Biochemist: The target is a DUF4440 domain-containing protein, with this sequence: MTQAQELDIDAIKATISELENKRYTAIVDGDLDTFASCCHPNLVYTHSDGSRDTVDSYLNKVTSGFYVYHRIDHPTEDILVSGDTAIVVGEMNASITANGNEKELVNNSIAVWVKENDQWLLLAYQPTPRPSH

The starting nanobody, numbered sequentially along its chain, is: EVQLQASGGGLVQAGGSLRLSCAASGSLSDFISTAWYRQSPGKERELVAKSLFSVITYADSVKGRFTISNDAAKNTVDLQMNSLKPEDTAVYYCNAGLLRPGSGSGGSYNVWGQGTQVTVSS

Computed backbone of the complex, before any changes:
């Protein structure tokens, strides 16, 4: 890997980190326009209980108050870049209300970003509960 | 570059109906959102109806009377306005949100159509 290739990858990782912050902050703030602007139209959004949403069905659940996110901590462990794909390996630890029930989530997570038309979009997201919470 | 052209405004008596149409130069499938706003004299432009993906939101003042929809055959975003009231008098503007090609870091931008006047007489 050349020095120029390393700098390109570092720039991609910085961009993906900003987008991860942007999408999580948008959900906590209820800024659904910003969240939607980060999403690939074919996004597969998996929840820690194994249920799945599209962008449409997820937005409906947030708009209706089925999901309310009070706080999300999302430390990144690694960002793997391969061509036009970037995979965020990290955690998603959150205080939420789901269907009227308050919950604390403690998850490992994978988020898959793809670049199309020189724009990075979230294509897949899946958290998995960690043991002991 | 996407351009929007609103039409269908006019004069109507209270209780009447109008259908506004917003023609798009690009494919509707490229939009992440479509919306109608209105502006009355001396007031700020306000949201009337919005579709973000398939999630539809209406201003409280128009719920049950107005319906936003897409017409794929005509490539238009329509606003059906029923049971019109004098307070619905305004210039109506259509709006579309698109993903921002070439941005590198994501995001969207909005495109506005020219307004169309709706006047509801008592």
């Amino acid at each position: 890997m050349t020095q120029a290739q390393e700098l390109d990858i570092d720039a991609i990782k910085a961009t993906i980190s900003e987008l991860e912050n942007k999408r999580y902050t948008a959900i906590v703030d209820g800024d659904l326009d910003t969240f939607a602007s980060c999403c690939h139209p074919n996004l597969v959004y998996t929840h820690s209980d194994g249920s799945r949403d599209t962008v449409d069905s997820y937005l409906n659940k947030v708009t209706s108050g089925f999901y309310v996110y009070h706080r999300i901590d999302h430390p990144t462990e690694d960002i793997l870049v391969s061509g036009d794909t970037a995979i965020v390996v990290g955690e998603m630890n959150a205080s939420i209300t789901a269907n009227g029930n308050e919950k604390e989530l403690v998850n490992n997570s994978i988020a898959v970003w793809v670049k199309e038309n020189d724009q990075w979009l979230l294509l897949a997201y899946q958290p998995t509960p960690r043991p002991s919470h | 570059e996407v351009q929007l052209q609103a039409s269908g405004g006019g004069l109507v008596q209270a209780g009447g109906s109008l259908r506004l149409s917003c023609a798009a130069s690009g494919s509707l499938s490229d939009f992440i959102s479509t919306a109608w706003y209105r502006q009355s004299p001396g007031k700020e432009r306000e949201l009337v109806a919005k579709s973000l993906f398939s999630v539809i939101t209406y201003a409280d003042s128009v719920k049950g009377r107005f319906t936003i929809s897409n017409d794929a055959a005509k490539n238009t975003v329509d606003l059906q306005m029923n049971s019109l009231k004098p307070e619905d008098t305004a210039v109506y503007y259509c709006n579309a949100g698109l993903l921002r090609p070439g941005s590198g870091s994501g995001g969207s931008y909005n495109v506005w159509g020219q307004g169309t006047q709706v006047t509801v007489s008592s």

Structural biologist: Every structure and binding outcome here comes from computation rather than experiment.

Biochemist: Does Ser108Lys hurt the nanobody's binding?

Structural biologist: Yes, it is predicted to hurt binding badly. Ser108, in the binder's CDR3 loop, only grazes target Ser37, yet with lysine there the nanobody has no reliable placement on the target. A long, charged side chain may be hard to accommodate, though so faint a contact hardly explains the loss. The starting design remains the current lead.

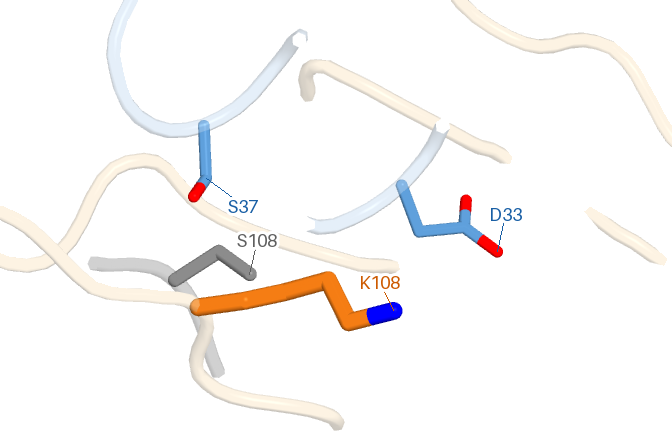
Ser108Lys near target Asp33 and Ser37, with the old side chain gray, the new one orange and target residues blue. These views use one predicted model apiece and draw its polar contacts as dashes; only those that persist from model to model count as bonds in the text.

Biochemist: Suppose Leu52Pro + Gly106His goes in. What happens to binding?

Structural biologist: Predicted binding decreases sharply. Leu52 in CDR2 rests against target Leu32, Ala36 and Leu59, a hydrophobic patch formed by helices, while Gly106 in CDR3 skims target Leu19, Lys22, Gln119 and Trp120. The edited complex is too uncertain to read. Proline could strip away packing and histidine could crowd the loop, but their effects can't be separated. Neither is kept.

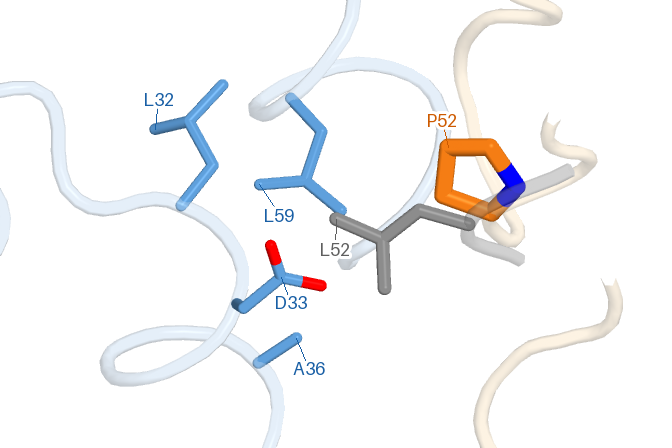
Leu52Pro, overlaid on the earlier design's pose, with target Leu32, Asp33, Ala36 and Leu59.

Biochemist: Would Phe53His + Gly102Tyr be a step backward?

Structural biologist: Yes, modelled binding worsens greatly, so the current lead stays. Phe53 in CDR2 lies against target Ala36, Val55, Asp56 and Leu59, and Gly102 in CDR3 makes a backbone-to-backbone hydrogen bond with target Asn117. No convincing arrangement emerges after the edits. Histidine's smaller, more polar ring may cover that surface poorly, though replacing the flexible glycine could also matter.

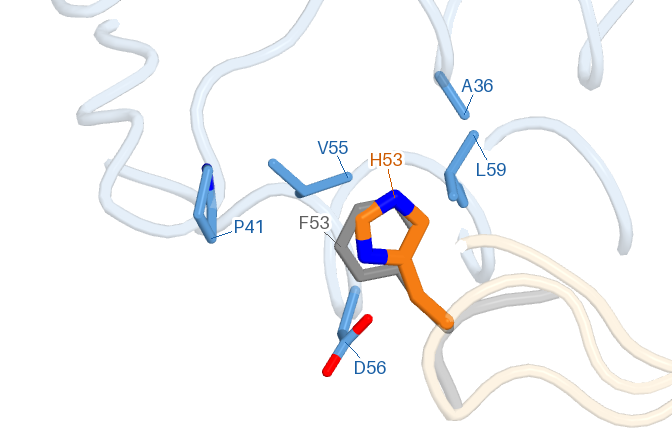
Phe53His among target Ala36, Pro41, Val55, Asp56 and Leu59.

Biochemist: Would Gly106Arg leave the nanobody binding any differently from the current lead?

Structural biologist: Yes, far more weakly in the prediction, and it is dropped. Glycine's light contacts around target Lys22 and Trp120 give way to an unresolved binding mode. Possibly there is little room for a large side chain here, and arginine would also bring positive charge near that lysine.

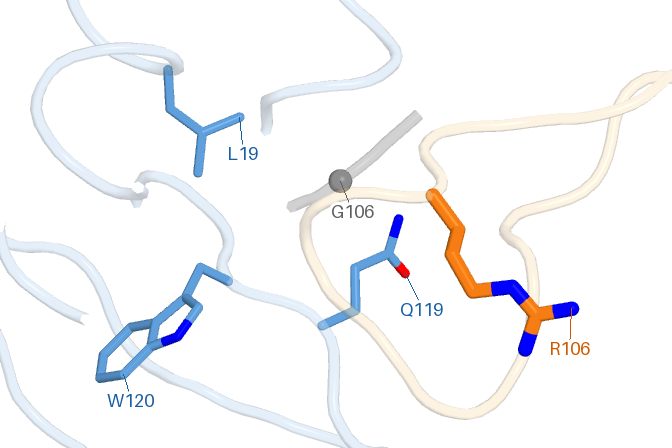
Gly106Arg, superimposed on the earlier pose, beside target Leu19, Gln119 and Trp120.

Biochemist: Does the Ser54Pro design show enhanced affinity over the current lead?

Structural biologist: No, predicted affinity is greatly diminished. Ser54 in CDR2 hydrogen-bonds to target Asp56 through both its backbone and its side chain. Proline has neither an amide hydrogen nor a hydroxyl to offer a carboxylate, which plausibly explains why this design finds no dependable fit. Serine stays.

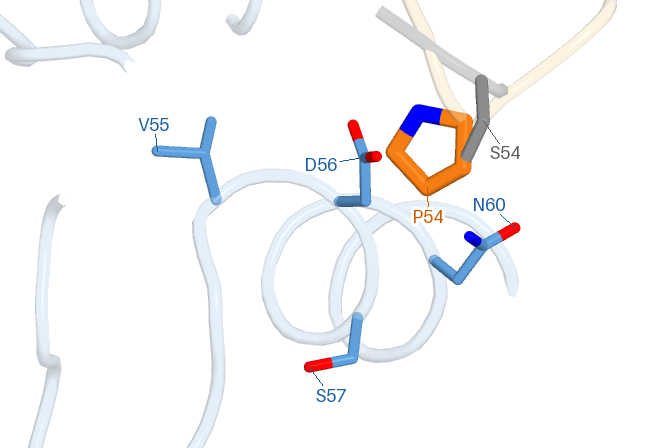
Ser54Pro, placed on the earlier pose, with target Val55, Asp56, Ser57 and Asn60.

Biochemist: Does Ile32Leu + Ser54Asp hurt binding?

Structural biologist: Yes, computed binding suffers severely, and the pair is set aside. The binder's Ile32, in CDR1, leans on target Ser37, and the new contacts can't be assigned with confidence. Aspartate at 54 would replace a hydrogen-bond donor with a negative charge facing target Asp56. Repulsion is a reasonable guess, but this design isolates neither edit.

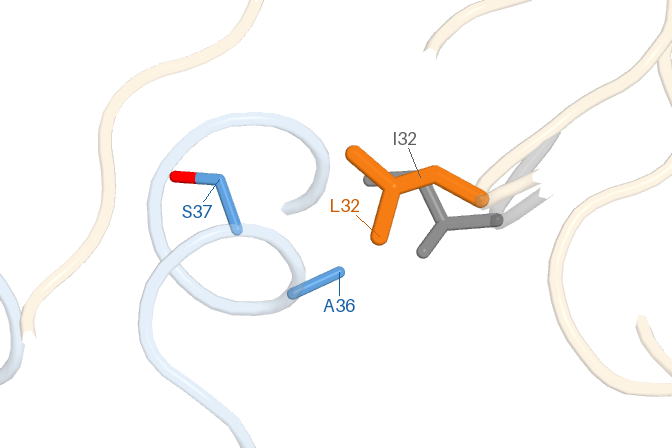
Ile32Leu, overlaid on the earlier pose, near target Ala36 and Ser37.

Biochemist: What happens to binding with Pro101Gly + Gly102Arg?

Structural biologist: It is predicted to fall steeply. Pro101 in CDR3 brushes target Asn117 and Gln119, next to the backbone bond made by Gly102. The edits loosen one position and restrict the next, which may change the loop's preferred shape, but there is no trustworthy complex to inspect. The current lead holds.

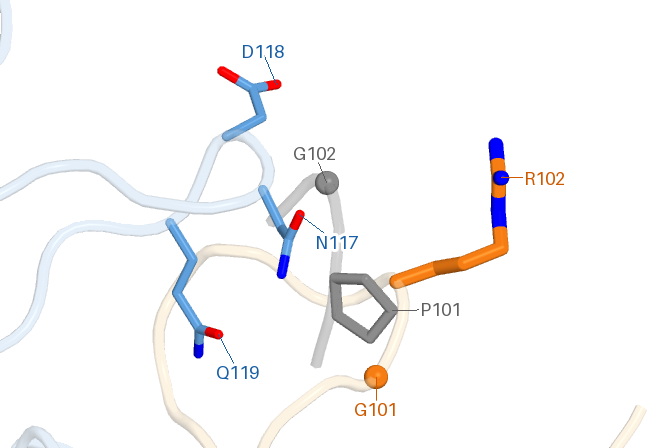
Pro101Gly + Gly102Arg, set on the earlier pose, with target Asn117, Asp118 and Gln119.

Biochemist: Would Ser103Pro be a step backward for this binder?

Structural biologist: Yes, predicted binding worsens a great deal, so the starting design still leads. Ser103 in CDR3 has only glancing contact with target Asp118 and Gln119, and the proline version can't be placed reliably. Those contacts explain little; perhaps the loop needs a backbone geometry here that proline forbids.

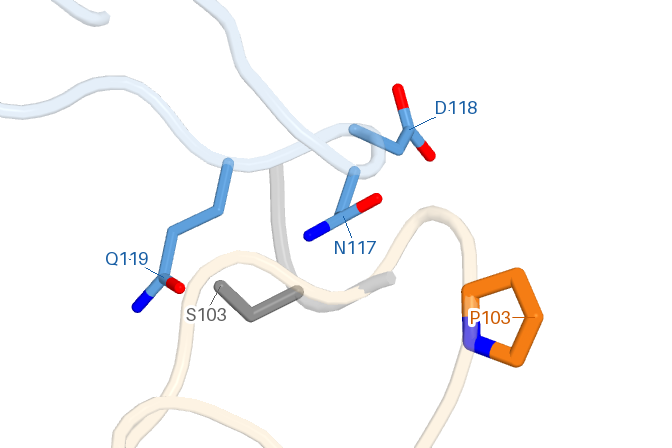
Ser103Pro, superimposed on the earlier pose, beside target Asn117, Asp118 and Gln119.

Biochemist: Would Gly104Pro make the nanobody bind any differently?

Structural biologist: Yes, it is predicted to bind more strongly. Gly104 in CDR3 pairs its backbone with that of target Asp118, in a loop. Pro104 instead hydrogen-bonds to the backbone of target Trp120, in the adjoining strand. Proline's carbonyl can still accept a hydrogen bond, and its ring may hold this glycine-rich stretch in a suitable shape. This design becomes the current lead.

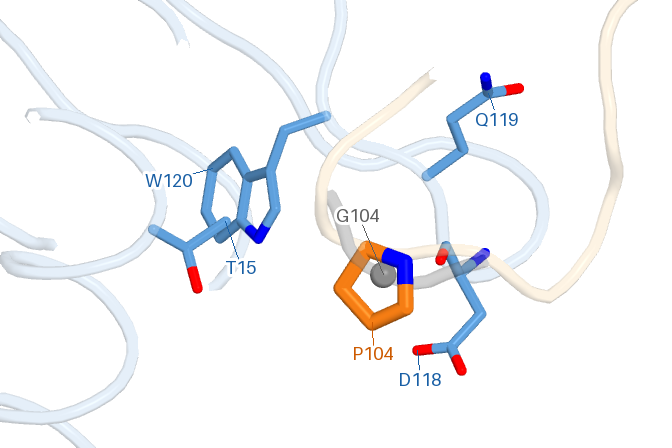
Gly104Pro with target Thr15, Asp118, Gln119 and Trp120.

Biochemist: Does adding Ser54Asn enhance affinity over that lead?

Structural biologist: No, expected affinity is much diminished, and the edit is discarded. Serine's bonds to target Asp56 are replaced by no clear binding arrangement. Asparagine can donate hydrogen bonds, but it is longer. With proline also faring badly alone, I infer that this site depends on serine's small size and hydroxyl position.

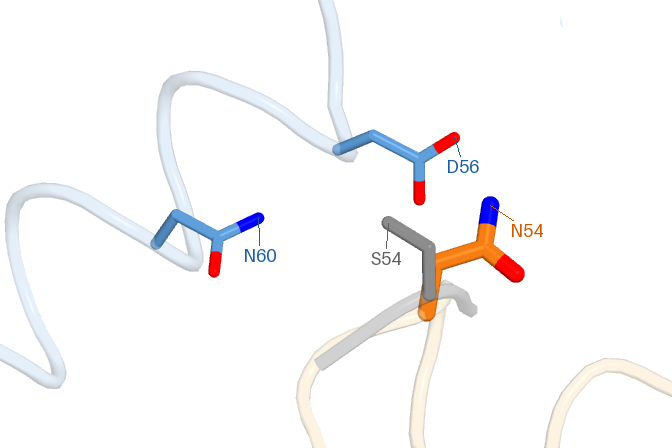
Ser54Asn, overlaid on the earlier pose, near target Asp56 and Asn60.

Biochemist: Does Gly107Lys hurt binding?

Structural biologist: No, predicted binding is essentially unchanged. Gly107 in CDR3 makes a backbone hydrogen bond to target Gln119, whereas lysine just brushes target Lys22, Ser37 and Gln119. The binder's Pro104 loses its bond to target Trp120, but the backbones of Ser103 and Pro104 now bond to target Gln119, and Pro101 settles against target Asn117. Gains and losses seem to cancel, and the current lead keeps glycine.

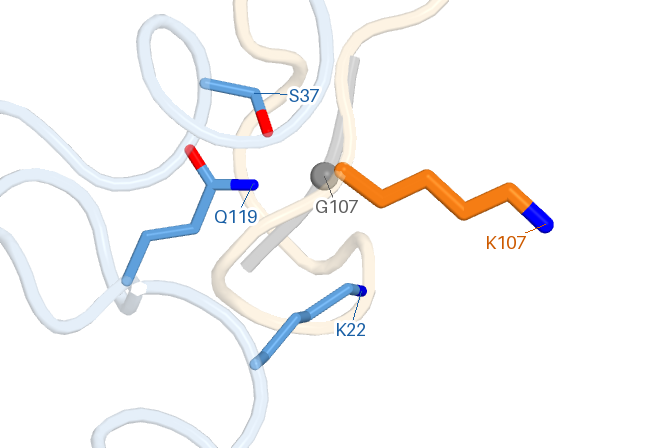
Gly107Lys beside target Lys22, Ser37 and Gln119.

Biochemist: If Gly102Leu + Ser103Arg is introduced, what happens to binding?

Structural biologist: Modelled binding drops heavily, and neither edit carries forward. The original small residues run alongside target Asn117, Asp118 and Gln119, with Gly102 supplying a backbone bond. Two bulkier side chains might disturb that close approach, although the resulting complex is too uncertain to show how.

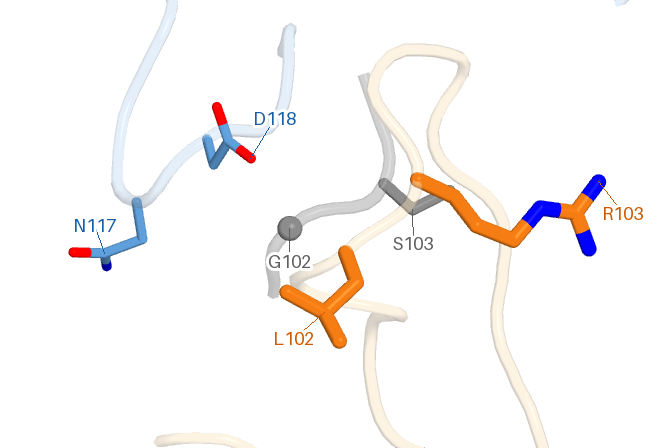
Gly102Leu + Ser103Arg with target Asn117 and Asp118.

Biochemist: Would Phe53Val + Pro101Arg be a step backward?

Structural biologist: Yes, a large one for predicted binding, so the current lead is unchanged. No well-defined interface remains. Valine probably can't span the surface that phenylalanine covers, including target Val55 and Leu59, while arginine removes proline's constraint near target Asn117. Either or both could be responsible.

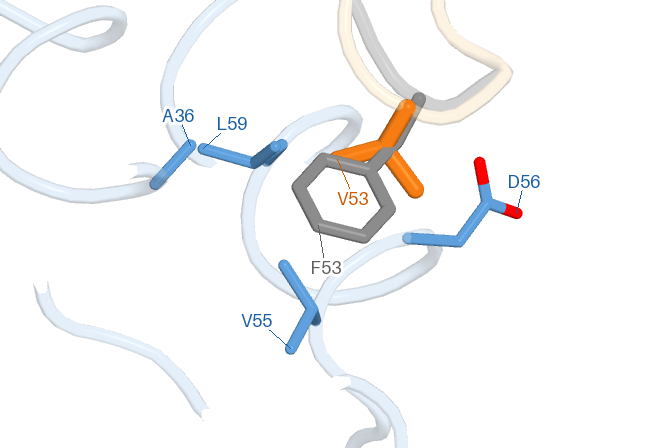
Phe53Val among target Ala36, Val55, Asp56 and Leu59.

Biochemist: Would Val55Ile leave the nanobody binding any differently from the current lead?

Structural biologist: Yes, more weakly, according to the prediction. The binder's Val55, in CDR2, nestles against target Leu59, Asn60 and Thr63. Isoleucine keeps the first two but loses Thr63, suggesting that its extra carbon shifts the fit along the helix. New hydrogen bonds, from binder Ser54 to target Asn60 and from the binder's Arg100 backbone to target Gln119, apparently don't compensate. Valine stays.

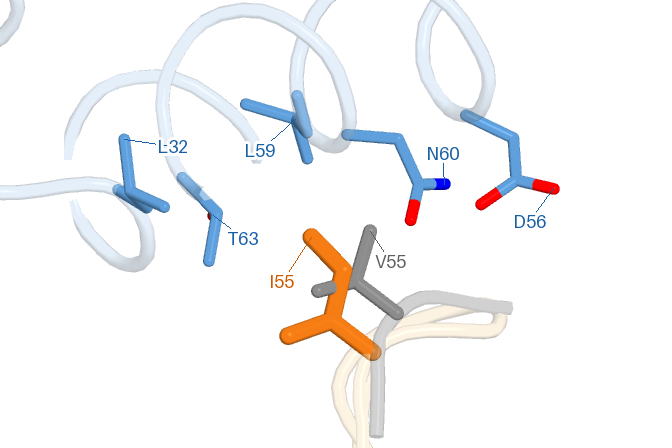
Val55Ile with target Leu32, Asp56, Leu59, Asn60 and Thr63.

Biochemist: Does the Leu52Tyr + Gly106Trp design show enhanced affinity?

Structural biologist: No, computed affinity is far lower, and both edits are left behind. In the current lead, Leu52 fits against target Leu32, Asp33, Ala36 and Leu59, and Gly106 passes lightly over target Leu19, Lys22 and Gln119. With the aromatic replacements, no credible placement appears. Crowding at either site is a possible cause.

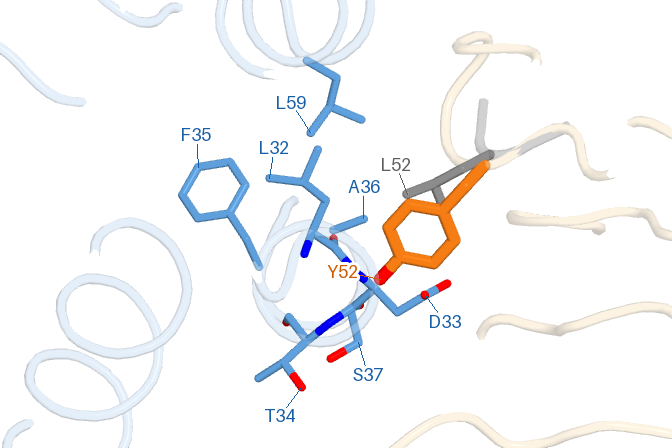
Leu52Tyr, placed on the earlier pose, near target Leu32, Asp33, Ala36, Ser37 and Leu59.

Biochemist: Does Pro101Thr + Gly102His hurt binding?

Structural biologist: Yes, predicted binding weakens, so the current lead stands. Thr101 makes fuller contact with target Asn117 than proline does, and His102 retains the backbone bond to it. The contacts therefore don't explain the decline. Position 102 can carry a side chain and still make that bond, but the original proline and glycine may favor the turn better.

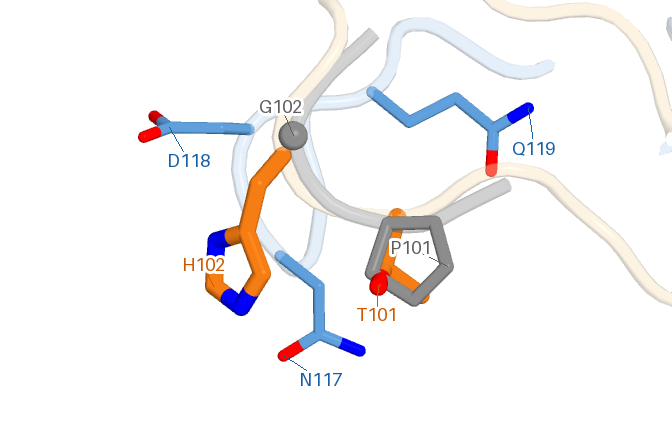
Pro101Thr + Gly102His beside target Asn117, Asp118 and Gln119.

Biochemist: Suppose Ile32Leu + Phe53Tyr goes in. What happens to binding?

Structural biologist: Predicted binding increases greatly, making this the current lead. The binder's Leu32 rests on target Ser37, as isoleucine does. Tyr53 still lies against target Val55, Asp56 and Leu59, though no longer Ala36, and binder Ser54 gains a hydrogen bond to target Asn60. Tyrosine preserves a broad aromatic face and adds a hydroxyl that may suit this partly polar surface. Still, neither edit appears alone, so the credit belongs to the pair.

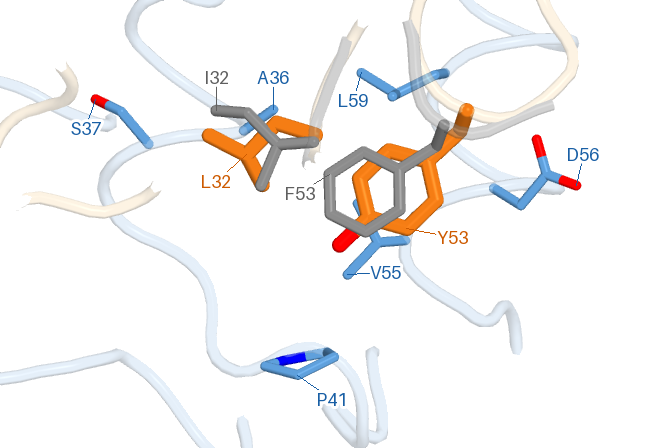
Ile32Leu + Phe53Tyr with target Ala36, Ser37, Pro41, Val55, Asp56 and Leu59.

Biochemist: Which design comes out best overall?

Structural biologist: The one carrying Ile32Leu + Phe53Tyr + Gly104Pro, which is predicted to bind far better than the start, through a confidently modelled interface. Its sequence is: EVQLQASGGGLVQAGGSLRLSCAASGSLSDFLSTAWYRQSPGKERELVAKSLYSVITYADSVKGRFTISNDAAKNTVDLQMNSLKPEDTAVYYCNAGLLRPGSPSGGSYNVWGQGTQVTVSS

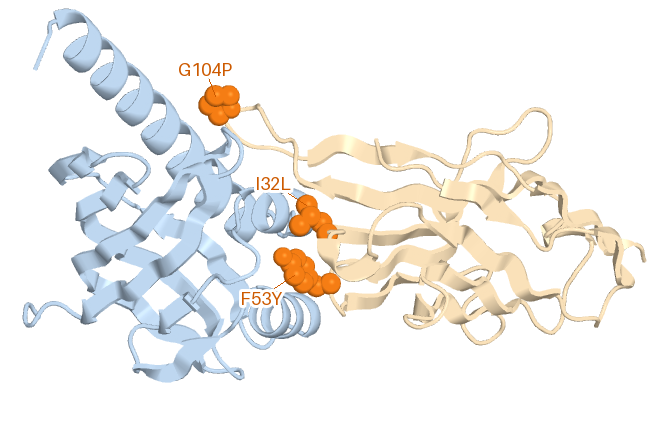
The whole final complex, with the target pale blue, the binder pale orange and the side chains from Ile32Leu + Phe53Tyr + Gly104Pro as orange spheres.

Biochemist: So what does this target want from a binder?

Structural biologist: On the target's helices, the predictions favor a closely fitted CDR2: leucine at 52, a large aromatic ring at 53, serine at 54 to bond with target Asp56 and Asn60, and valine rather than isoleucine at 55. Tyrosine at 53 together with leucine at 32 in CDR1 does best. The binder's Lys50 forms a salt bridge with target Asp33, and its Leu99 sits against target Ser37 and Leu121, though no edit tests either.

Along target Asn117 to Trp120, the predictions favor backbone hydrogen bonds from binder Gly102, Ser103, Pro104 and Gly107, so CDR3's shape seems to matter most. Proline helps at 104 but is very costly at 103, and lysine is tolerated at 107 but not at 108. They argue against replacing Ser54, adding bulk at 106 and, on the weaker evidence of paired edits, changing Leu52, shrinking residue 53 or disturbing Pro101 and Gly102.